User: The target is a CZB domain-containing protein from Neisseriales.

Target sequence: MAKQTERTSRATSLRGFCEVAKVDHLLFKLRVYRVLFGLSKESADDFADHTACRLGKWYYEGEGQHYHDLPGYEQMNTPHLMLHQAVQDSLRLSQQGKRREALAAVRNMEKAGHAVLASLEKMAQAGELAATGK

Starting antibody Fv, with each chain numbered sequentially: VH: QVQLVQSGAEVKKPGASVKVSCKASGYNFTYYLTHWVRQAPGQRPEWMGWIQPLNGGTKYSQKFQDRVNLTRDTSASTVFMELINLRFEDTAIYYCIRNDDVNPWGQGTLVTVSS VL: EIVLTQSPLSLPVTLGQPASISCRSSQDLLFYDDYDALNWFQQRPGQSPRRLIYKASNRDSGVPDRFSGSGSGTDFTLRISRVEAEDIGVYYCMQSLQSPYTFGQGTRLEIK

Co-folded model of the target and the binder:
Amino acid sequence: MAKQTERTSRATSLRGFCEVAKVDHLLFKLRVYRVLFGLSKESADDFADHTACRLGKWYYEGEGQHYHDLPGYEQMNTPHLMLHQAVQDSLRLSQQGKRREALAAVRNMEKAGHAVLASLEKMAQAGELAATGK
Amino acid sequence: QVQLVQSGAEVKKPGASVKVSCKASGYNFTYYLTHWVRQAPGQRPEWMGWIQPLNGGTKYSQKFQDRVNLTRDTSASTVFMELINLRFEDTAIYYCIRNDDVNPWGQGTLVTVSS
Amino acid sequence: EIVLTQSPLSLPVTLGQPASISCRSSQDLLFYDDYDALNWFQQRPGQSPRRLIYKASNRDSGVPDRFSGSGSGTDFTLRISRVEAEDIGVYYCMQSLQSPYTFGQGTRLEIK
């Protein structure tokens, strides 16, 4: 009974974090688009790398380590890195006036972001399945 | 430019342990998981586990979790694989592999367990 | 644990002719609704494995276009359109959907 309650509580906490991380992803992308459209004075240096954002801190330093056995955890590592790299590339290339290359970086940002969302959802679902006993 | 250079071949007796090193270059070492895979003669490759060099976190295959230990030295861009209580069936080539882009593998380290 | 079953295990082939290798997975390899997490490796005699195909159908950098991958879900195929002498070796499928990552038994390609 206590172990089942603990498993259910962990699954709920994981789902909650994953939903927050998805929102963070959207807001992060919106910040990028605001810079690219000239609606923000931020530069590439104002954007955290993949270890310093909320998802990164959770993943590398925080509670995320408790979930490393779940499907989706490992698959998130590379797309998350690529997402932040594509953000850096899009902003720096845009600043250099290289519009076609900046747009290619934006497409990479969107692709990597989709993979991060997929990994988060897979991990949340896996945590929920484990809590139900199958 | 990605390069993984492993330590040299080892000959060990049953019951001993072995520690294989894997030095990374050409990429940011802390950004990627490093996997370990072994291949016994005539057998398929077998995944042993991974280490996250940034924080030292690990995941092990259930088959090996009681005998394998993965560590790293971030200042040397090096991961280590230790396998204890060696048996004859542990004779294999051990490879380190960067997560994501798995070409090239480390060159491999032959560990021979013989009495 | 996901089991991969290759067929055939031995594949003698004449130079210049096509070759096909099959891999069946004990469970669906679709990662979310994005891609199939199936990879193909080549291991030449005396060498470490080299990835040829990832995400079922994408060739790695430097892999000749005579190699192609196809399939989805649980059934996958590696094709070599015209076998060359350098293609001799063992071919493995490998799933990267979830740990423990697993390989097929291998298919030994040899010139008859």
């Amino acid at each position: 009974m206590a172990k089942q309650t603990e498993r259910t509580s962990r699954a709920t906490s994981l789902r909650g974090f994953c939903e927050v991380a998805k929102v963070d992803h959207l807001l992060f992308k919106l910040r990028v688009y605001r810079v690219l459209f000239g609606l923000s004075k931020e530069s590439a240096d104002d954007f955290a790398d993949h270890t310093a954002c909320r998802l990164g801190k959770w993943y590398y330093e925080g509670e995320g380590q408790h979930y490393h056995d779940l499907p989706g955890y490992e698959q998130m590592n590379t797309p998350h890195l690529m997402l932040h790299q594509a953000v850096q590339d899009s902003l720096r290339l845009s600043q250099q006036g290289k519009r076609r290359e900046a747009l290619a970086a934006v497409r990479n940002m969107e692709k990597a972001g989709h993979a991060v969302l997929a990994s988060l959802e897979k991990m949340a679902q896996a945590g929920e399945l484990a809590a139900t006993g199958k | 430019q990605v390069q993984l250079v492993q330590s040299g071949a080892e000959v060990k007796k049953p019951g001993a342990s072995v520690k294989v090193s894997c030095k990374a270059s050409g990429y940011n070492f802390t950004y990627y998981l490093t996997h370990w895979v072994r291949q016994a003669p005539g057998q398929r490759p077998e995944w042993m586990g991974w280490i996250q060099p940034l924080n030292g976190g690990t995941k092990y295959s259930q088959k090996f979790q009681d005998r394998v230990n993965l560590t790293r030295d971030t200042s040397a861009s090096t991961v280590f694989m230790e396998l204890i209580n060696l048996r004859f069936e542990d004779t294999a080539i051990y490879y380190c592999i960067r997560n994501d882009d798995v070409n090239p593998w480390g060159q491999g380290t032959l560990v021979t367990v013989s009495s | 644990e996901i089991v991969l079953t290759q067929s055939p295990l031995s594949l003698p082939v004449t130079l210049g002719q096509p070759a096909s290798i099959s891999c069946r997975s004990s469970q669906d390899l679709l990662f979310y609704d994005d891609y199939d997490a199936l990879n193909w490796f080549q291991q030449r005699p005396g060498q470490s494995p080299r990835r040829l195909i990832y995400k079922a159908s994408n060739r790695d950098s430097g892999v000749p276009d005579r190699f192609s991958g196809s399939g989805s879900g649980t059934d996958f195929t590696l094709r070599i359109s015209r076998v060359e002498a350098e293609d001799i070796g063992v071919y493995y499928c490998m799933q990267s959907l979830q740990s423990p990552y697993t390989f097929g038994q291998g298919t030994r390609l040899e010139i008859k």

Everything said here about structures and binding comes from computation rather than measurement.

The first mutant has tyrosine in place of VH Leu54. Is that a predicted gain, a loss or neutral for binding?

Expert: A predicted gain. In CDR-H2, leucine lies against the target's Thr51 and Tyr60. Tyrosine keeps those contacts and reaches Glu61 with a hydrogen bond, so a ring tipped with a hydroxyl seems to suit this partly polar patch. Elsewhere, VH Leu33 and Asn99 gain hydrogen bonds to the target's Asn77, while VH Lys59 loses touch with His68 and Asp69. This mutant becomes the working design.

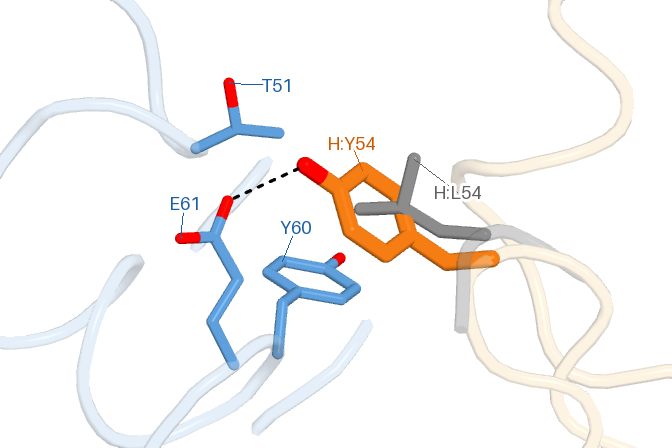
Tyrosine (orange) in place of VH Leu54 (gray), with the target's Thr51, Tyr60 and Glu61 in blue. Throughout, dashed lines are the polar contacts of just the one model drawn; the description keeps to bonds found in a majority of the models.

User: How does lysine in place of VH Tyr54 fare against the working design?

Expert: It is predicted to fare worse. Lysine might be expected to pair with the target's Glu61, but it touches only Tyr60, giving up Thr51 and the Glu61 hydrogen bond. New contacts from VH Thr58 and Lys59 to the target's His68 and Asp69 apparently do not compensate. Tyrosine stays.

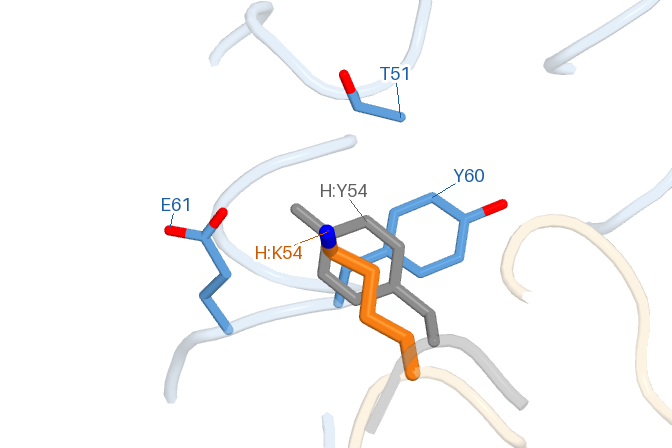
Lysine in place of VH Tyr54, with the target's Thr51, Tyr60 and Glu61.

User: What happens to affinity with aspartate in place of VH Asn99?

Expert: Predicted affinity rises. This CDR-H3 position trades a hydrogen bond to the target's Asn77 for a backbone hydrogen bond to Thr78. Asn77 also loses its bond to VH Leu33 but gains one to VH Gln52. The benefit may come from this rearrangement, since the new charge has no evident partner. Asp99 joins the working design.

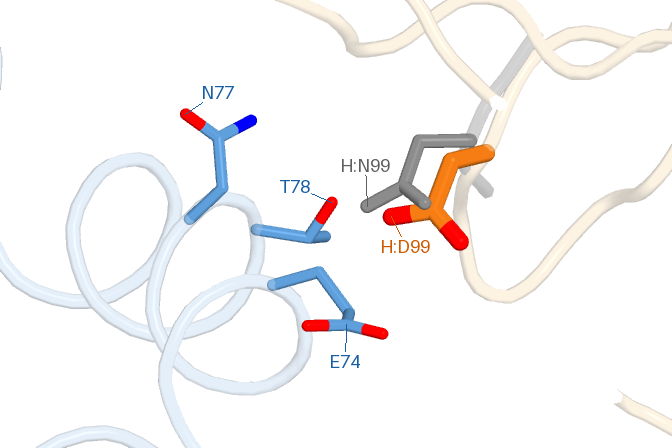
Aspartate in place of VH Asn99, with the target's Glu74, Asn77 and Thr78.

User: Take leucine in place of VH Tyr54 together with tyrosine in place of VL Asp34. Is the pair expected to enhance or reduce affinity?

Expert: It is expected to reduce it sharply. Leucine retains only the target's Tyr60, losing Thr51 and the bond to Glu61. In CDR-L1, the new tyrosine keeps aspartate's contact with His114 and adds Ala115. Hydrogen bonds from VH Tyr31 to the target's Asn77 and from VH Asn55 to Gln65 also disappear. The earlier comparison at VH 54 suggests leucine contributes to the drop, but the VL swap's share is unknown. Neither is kept.

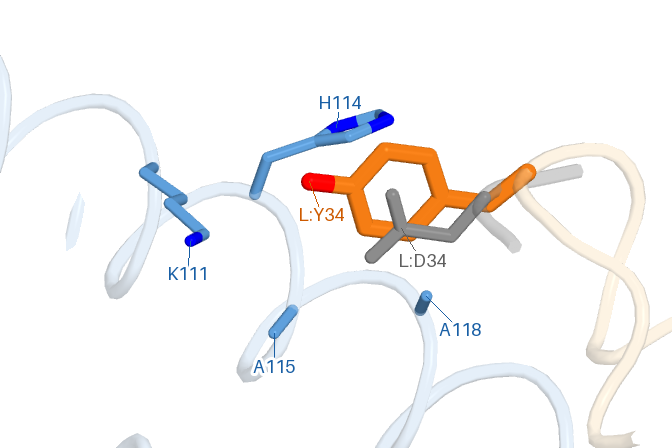
Tyrosine in place of VL Asp34, with the target's Lys111, His114, Ala115 and Ala118.

User: How would you rate glycine in place of VL Tyr32?

Expert: Most likely neutral, by the predictions. The CDR-L1 tyrosine rests on the target's Ala118 and Glu121, whereas glycine makes no lasting contact. Other VL contacts with Gly72, Glu74 and Gln75 go too. The contacts do not explain why this costs so little, though the ring seems dispensable. The working design keeps Tyr32.

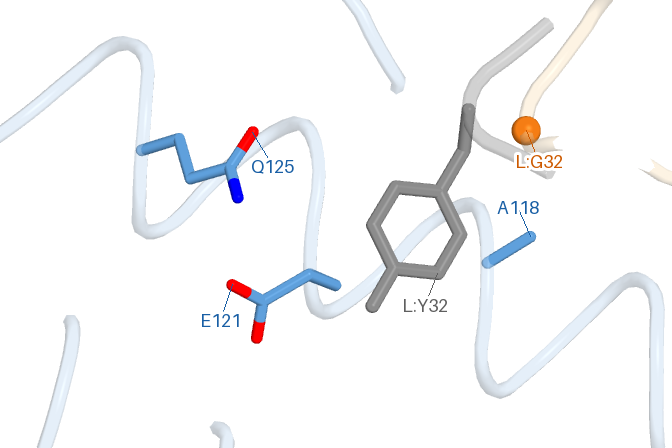
Glycine in place of VL Tyr32, with the target's Ala118, Glu121 and Gln125.

User: Is histidine in place of VH Tyr54 a gain, a loss or neutral?

Expert: A predicted loss. Histidine still meets the target's Tyr60, but its shorter side chain seems unable to reach Thr51 or bond to Glu61. VH Gln52 also loses its hydrogen bond to Asn77, while VH Trp50 picks up His68. Tyrosine remains.

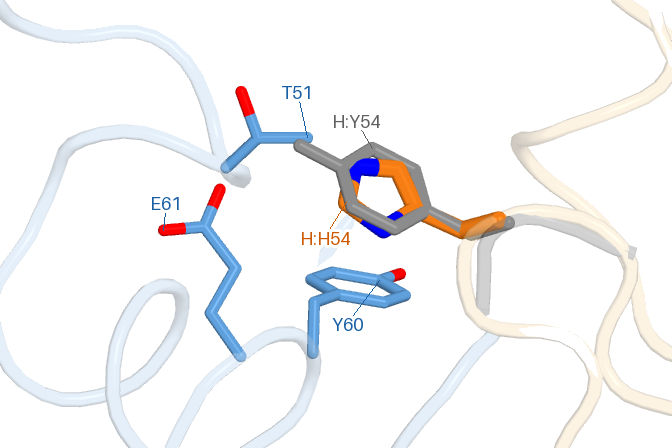
Histidine in place of VH Tyr54, with the target's Thr51, Tyr60 and Glu61.

User: How does the mutant with glutamate in place of VH Asp101 compare?

Expert: About equally, in the predictions. Either residue at this CDR-H3 position touches the target's Met82. The swap preserves the charge, and the extra length finds no new partner, so Asp101 stays.

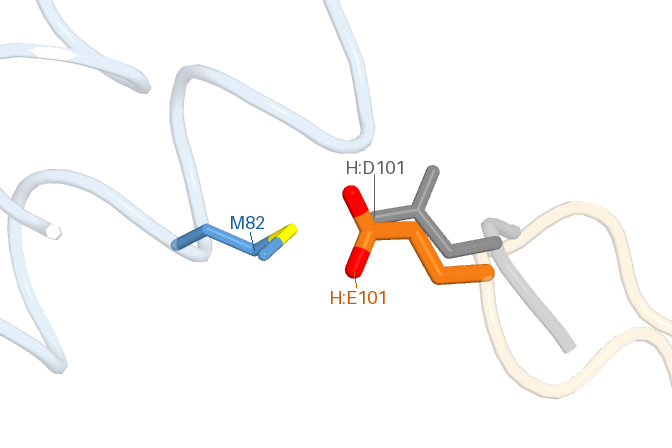
Glutamate in place of VH Asp101, with the target's Met82.

User: What does histidine in place of VH Tyr31 do to affinity?

Expert: Predicted affinity holds steady. Like tyrosine, histidine in this CDR-H1 position sits against the target's His50 and Leu81 and bonds to Asn77 through its backbone. A smaller ring appears sufficient here, but the working design keeps Tyr31.

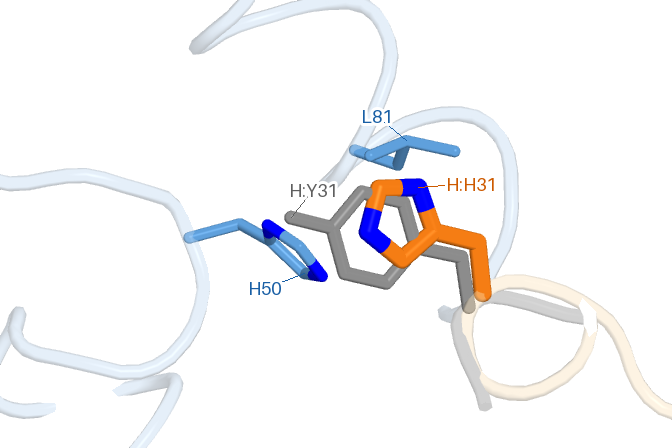
Histidine in place of VH Tyr31, with the target's His50 and Leu81.

User: Should leucine in place of VH Gly57 enhance or reduce affinity?

Expert: It is expected to enhance it. Glycine at this CDR-H2 position has no persistent contact, while leucine reaches the target's Gln65, His68 and Tyr73. It probably fills unused space, covering surface without disturbing other contacts. Leu57 is carried forward.

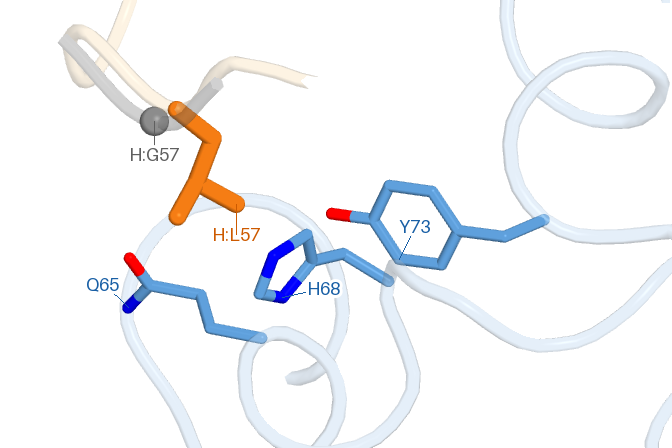
Leucine in place of VH Gly57, with the target's Gln65, His68 and Tyr73.

User: What is your rating for valine in place of VL Leu97?

Expert: Probably neutral for predicted binding. This CDR-L3 residue bonds to the target's Gln75 through its backbone, which valine does equally well. That may be why shortening the side chain matters little. Leu97 stays.

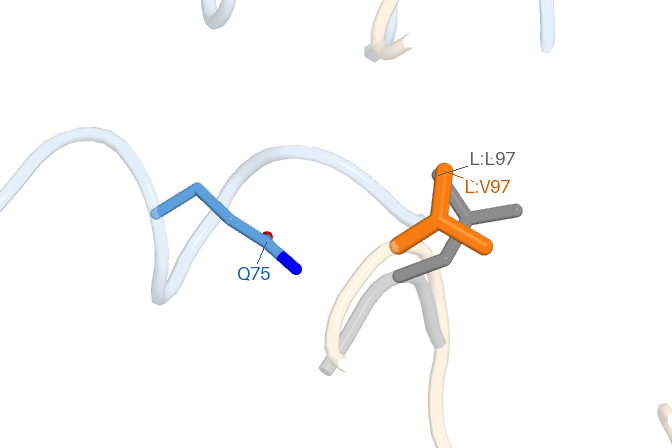
Valine in place of VL Leu97, with the target's Gln75.

User: Would you label tryptophan in place of VH Tyr54 a gain, a loss or neutral?

Expert: A large predicted loss. Tryptophan touches the target's Tyr59 and Tyr60 but gives up Thr51 and Glu61. Although VH Tyr31 picks up Thr51, VH Leu33, Trp50 and Gln52 lose their packing with Asn77, Tyr73 and Tyr60, respectively. The bulkier ring plausibly unsettles its neighbours as well as lacking the hydroxyl. The swap is dropped.

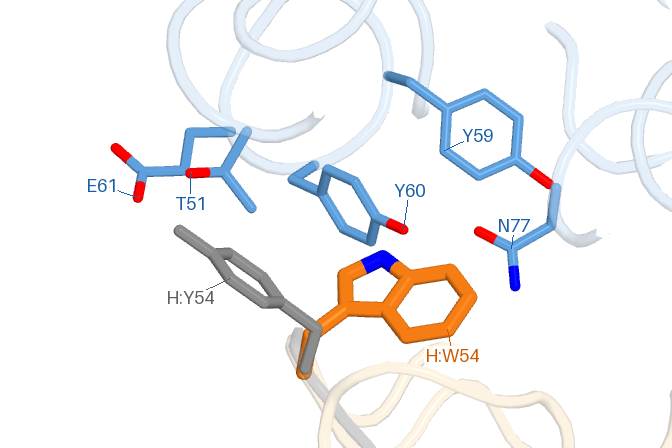
Tryptophan in place of VH Tyr54, with the target's Thr51, Tyr59, Tyr60, Glu61 and Asn77.

User: Briefly, how does aspartate in place of VH Asn55 fare?

Expert: Worse, according to the predictions. The CDR-H2 asparagine hydrogen-bonds to the backbone of the target's Tyr60, while aspartate bonds to Gln65 instead. VH Gln52 also switches its bond from Asn77 to Tyr73. Asparagine can donate a hydrogen to a backbone carbonyl and aspartate normally cannot, which may explain the preference. Asn55 is retained.

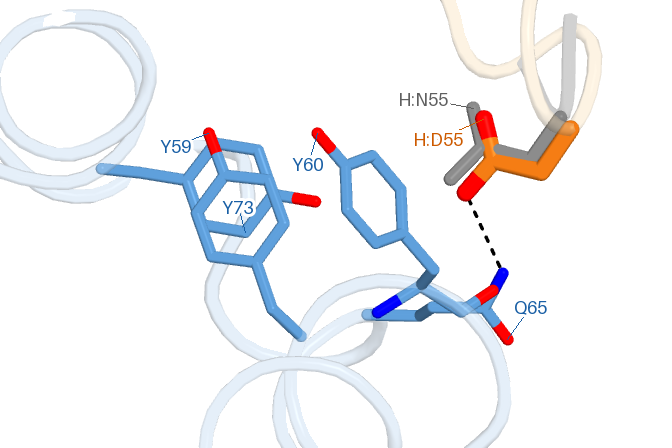
Aspartate in place of VH Asn55, with the target's Tyr59, Tyr60, Gln65 and Tyr73.

User: What happens to affinity with valine in place of VL Asp60 plus aspartate in place of VL Ser96?

Expert: Predicted affinity goes up. Position 60, in CDR-L2, has no stable target contact before or after. Position 96, in CDR-L3, keeps its backbone bond to the target's Gln75. The visible change is a new hydrogen bond from VH Gln52 to Tyr73. These contacts do not clearly explain the gain, and neither swap can be credited alone. Both enter the working design.

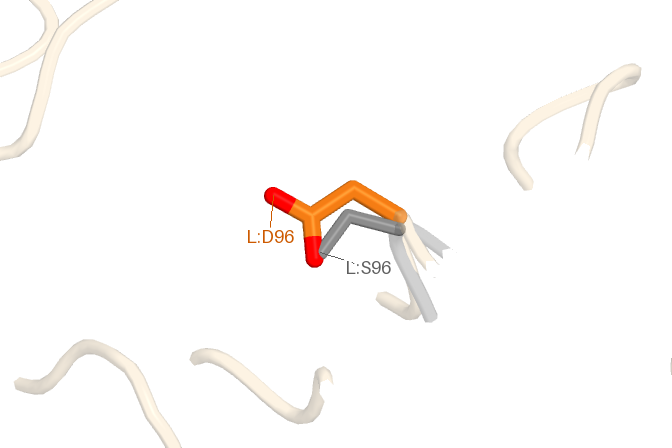
Aspartate in place of VL Ser96, with no target residue near enough to be drawn.

User: Is glutamate in place of VL Asp33 expected to be enhancing or reducing?

Expert: It is expected to be neither. Aspartate in CDR-L1 hydrogen-bonds to the target's His114. Glutamate loses that contact, but neighbouring VL Asp34 takes over the bond, which may offset the loss. Asp33 stays.

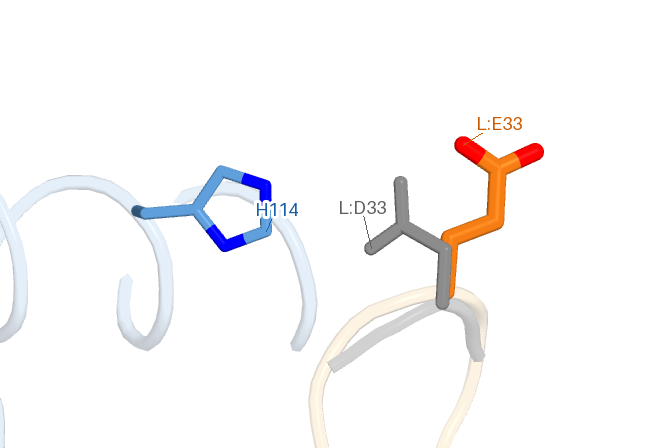
Glutamate in place of VL Asp33, with the target's His114.

User: Which design is best overall?

Expert: The one with VH Tyr54, Leu57 and Asp99, and VL Val60 and Asp96. It is predicted to bind far better than the starting antibody, and its interface is modelled with confidence.

Final sequence: VH: QVQLVQSGAEVKKPGASVKVSCKASGYNFTYYLTHWVRQAPGQRPEWMGWIQPYNGLTKYSQKFQDRVNLTRDTSASTVFMELINLRFEDTAIYYCIRDDDVNPWGQGTLVTVSS VL: EIVLTQSPLSLPVTLGQPASISCRSSQDLLFYDDYDALNWFQQRPGQSPRRLIYKASNRVSGVPDRFSGSGSGTDFTLRISRVEAEDIGVYYCMQDLQSPYTFGQGTRLEIK

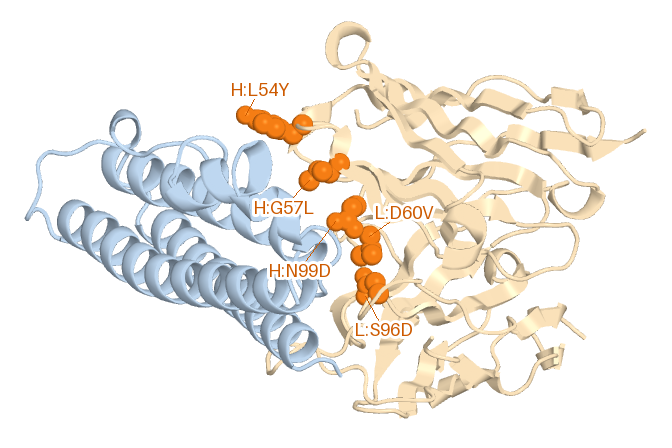
The whole final complex, with the target in pale blue, the binder in pale orange and the side chains that differ from the start as orange spheres.

User: What does this target want from a binder?

Expert: The predictions favor a closely fitted CDR-H2: tyrosine at VH 54 to span the target's Thr51, Tyr60 and Glu61, asparagine at VH 55 for the Tyr60 backbone, and leucine at VH 57 against Gln65 and His68. They also favor aspartate at VH 99, beside Thr78, and VL Val60 and Asp96 as a pair.

In the final model, the target's Glu74 is held by hydrogen bonds from VH Trp50 and VL Tyr101 and a salt bridge from VH Lys59. VH Gln52 bonds to Tyr73 and Asn77, and the ring of VL Phe31 covers Gly72, Gln75, Ala118, Ser119 and Lys122. None of these binder residues is swapped, so their importance is inferred from contacts alone.

VH 31 and 101 and VL 32, 33 and 97 appear to tolerate the swaps tried. The predictions argue against aspartate at VH 55 and against leucine, lysine, histidine or especially tryptophan at VH 54, where only tyrosine makes the bond to Glu61.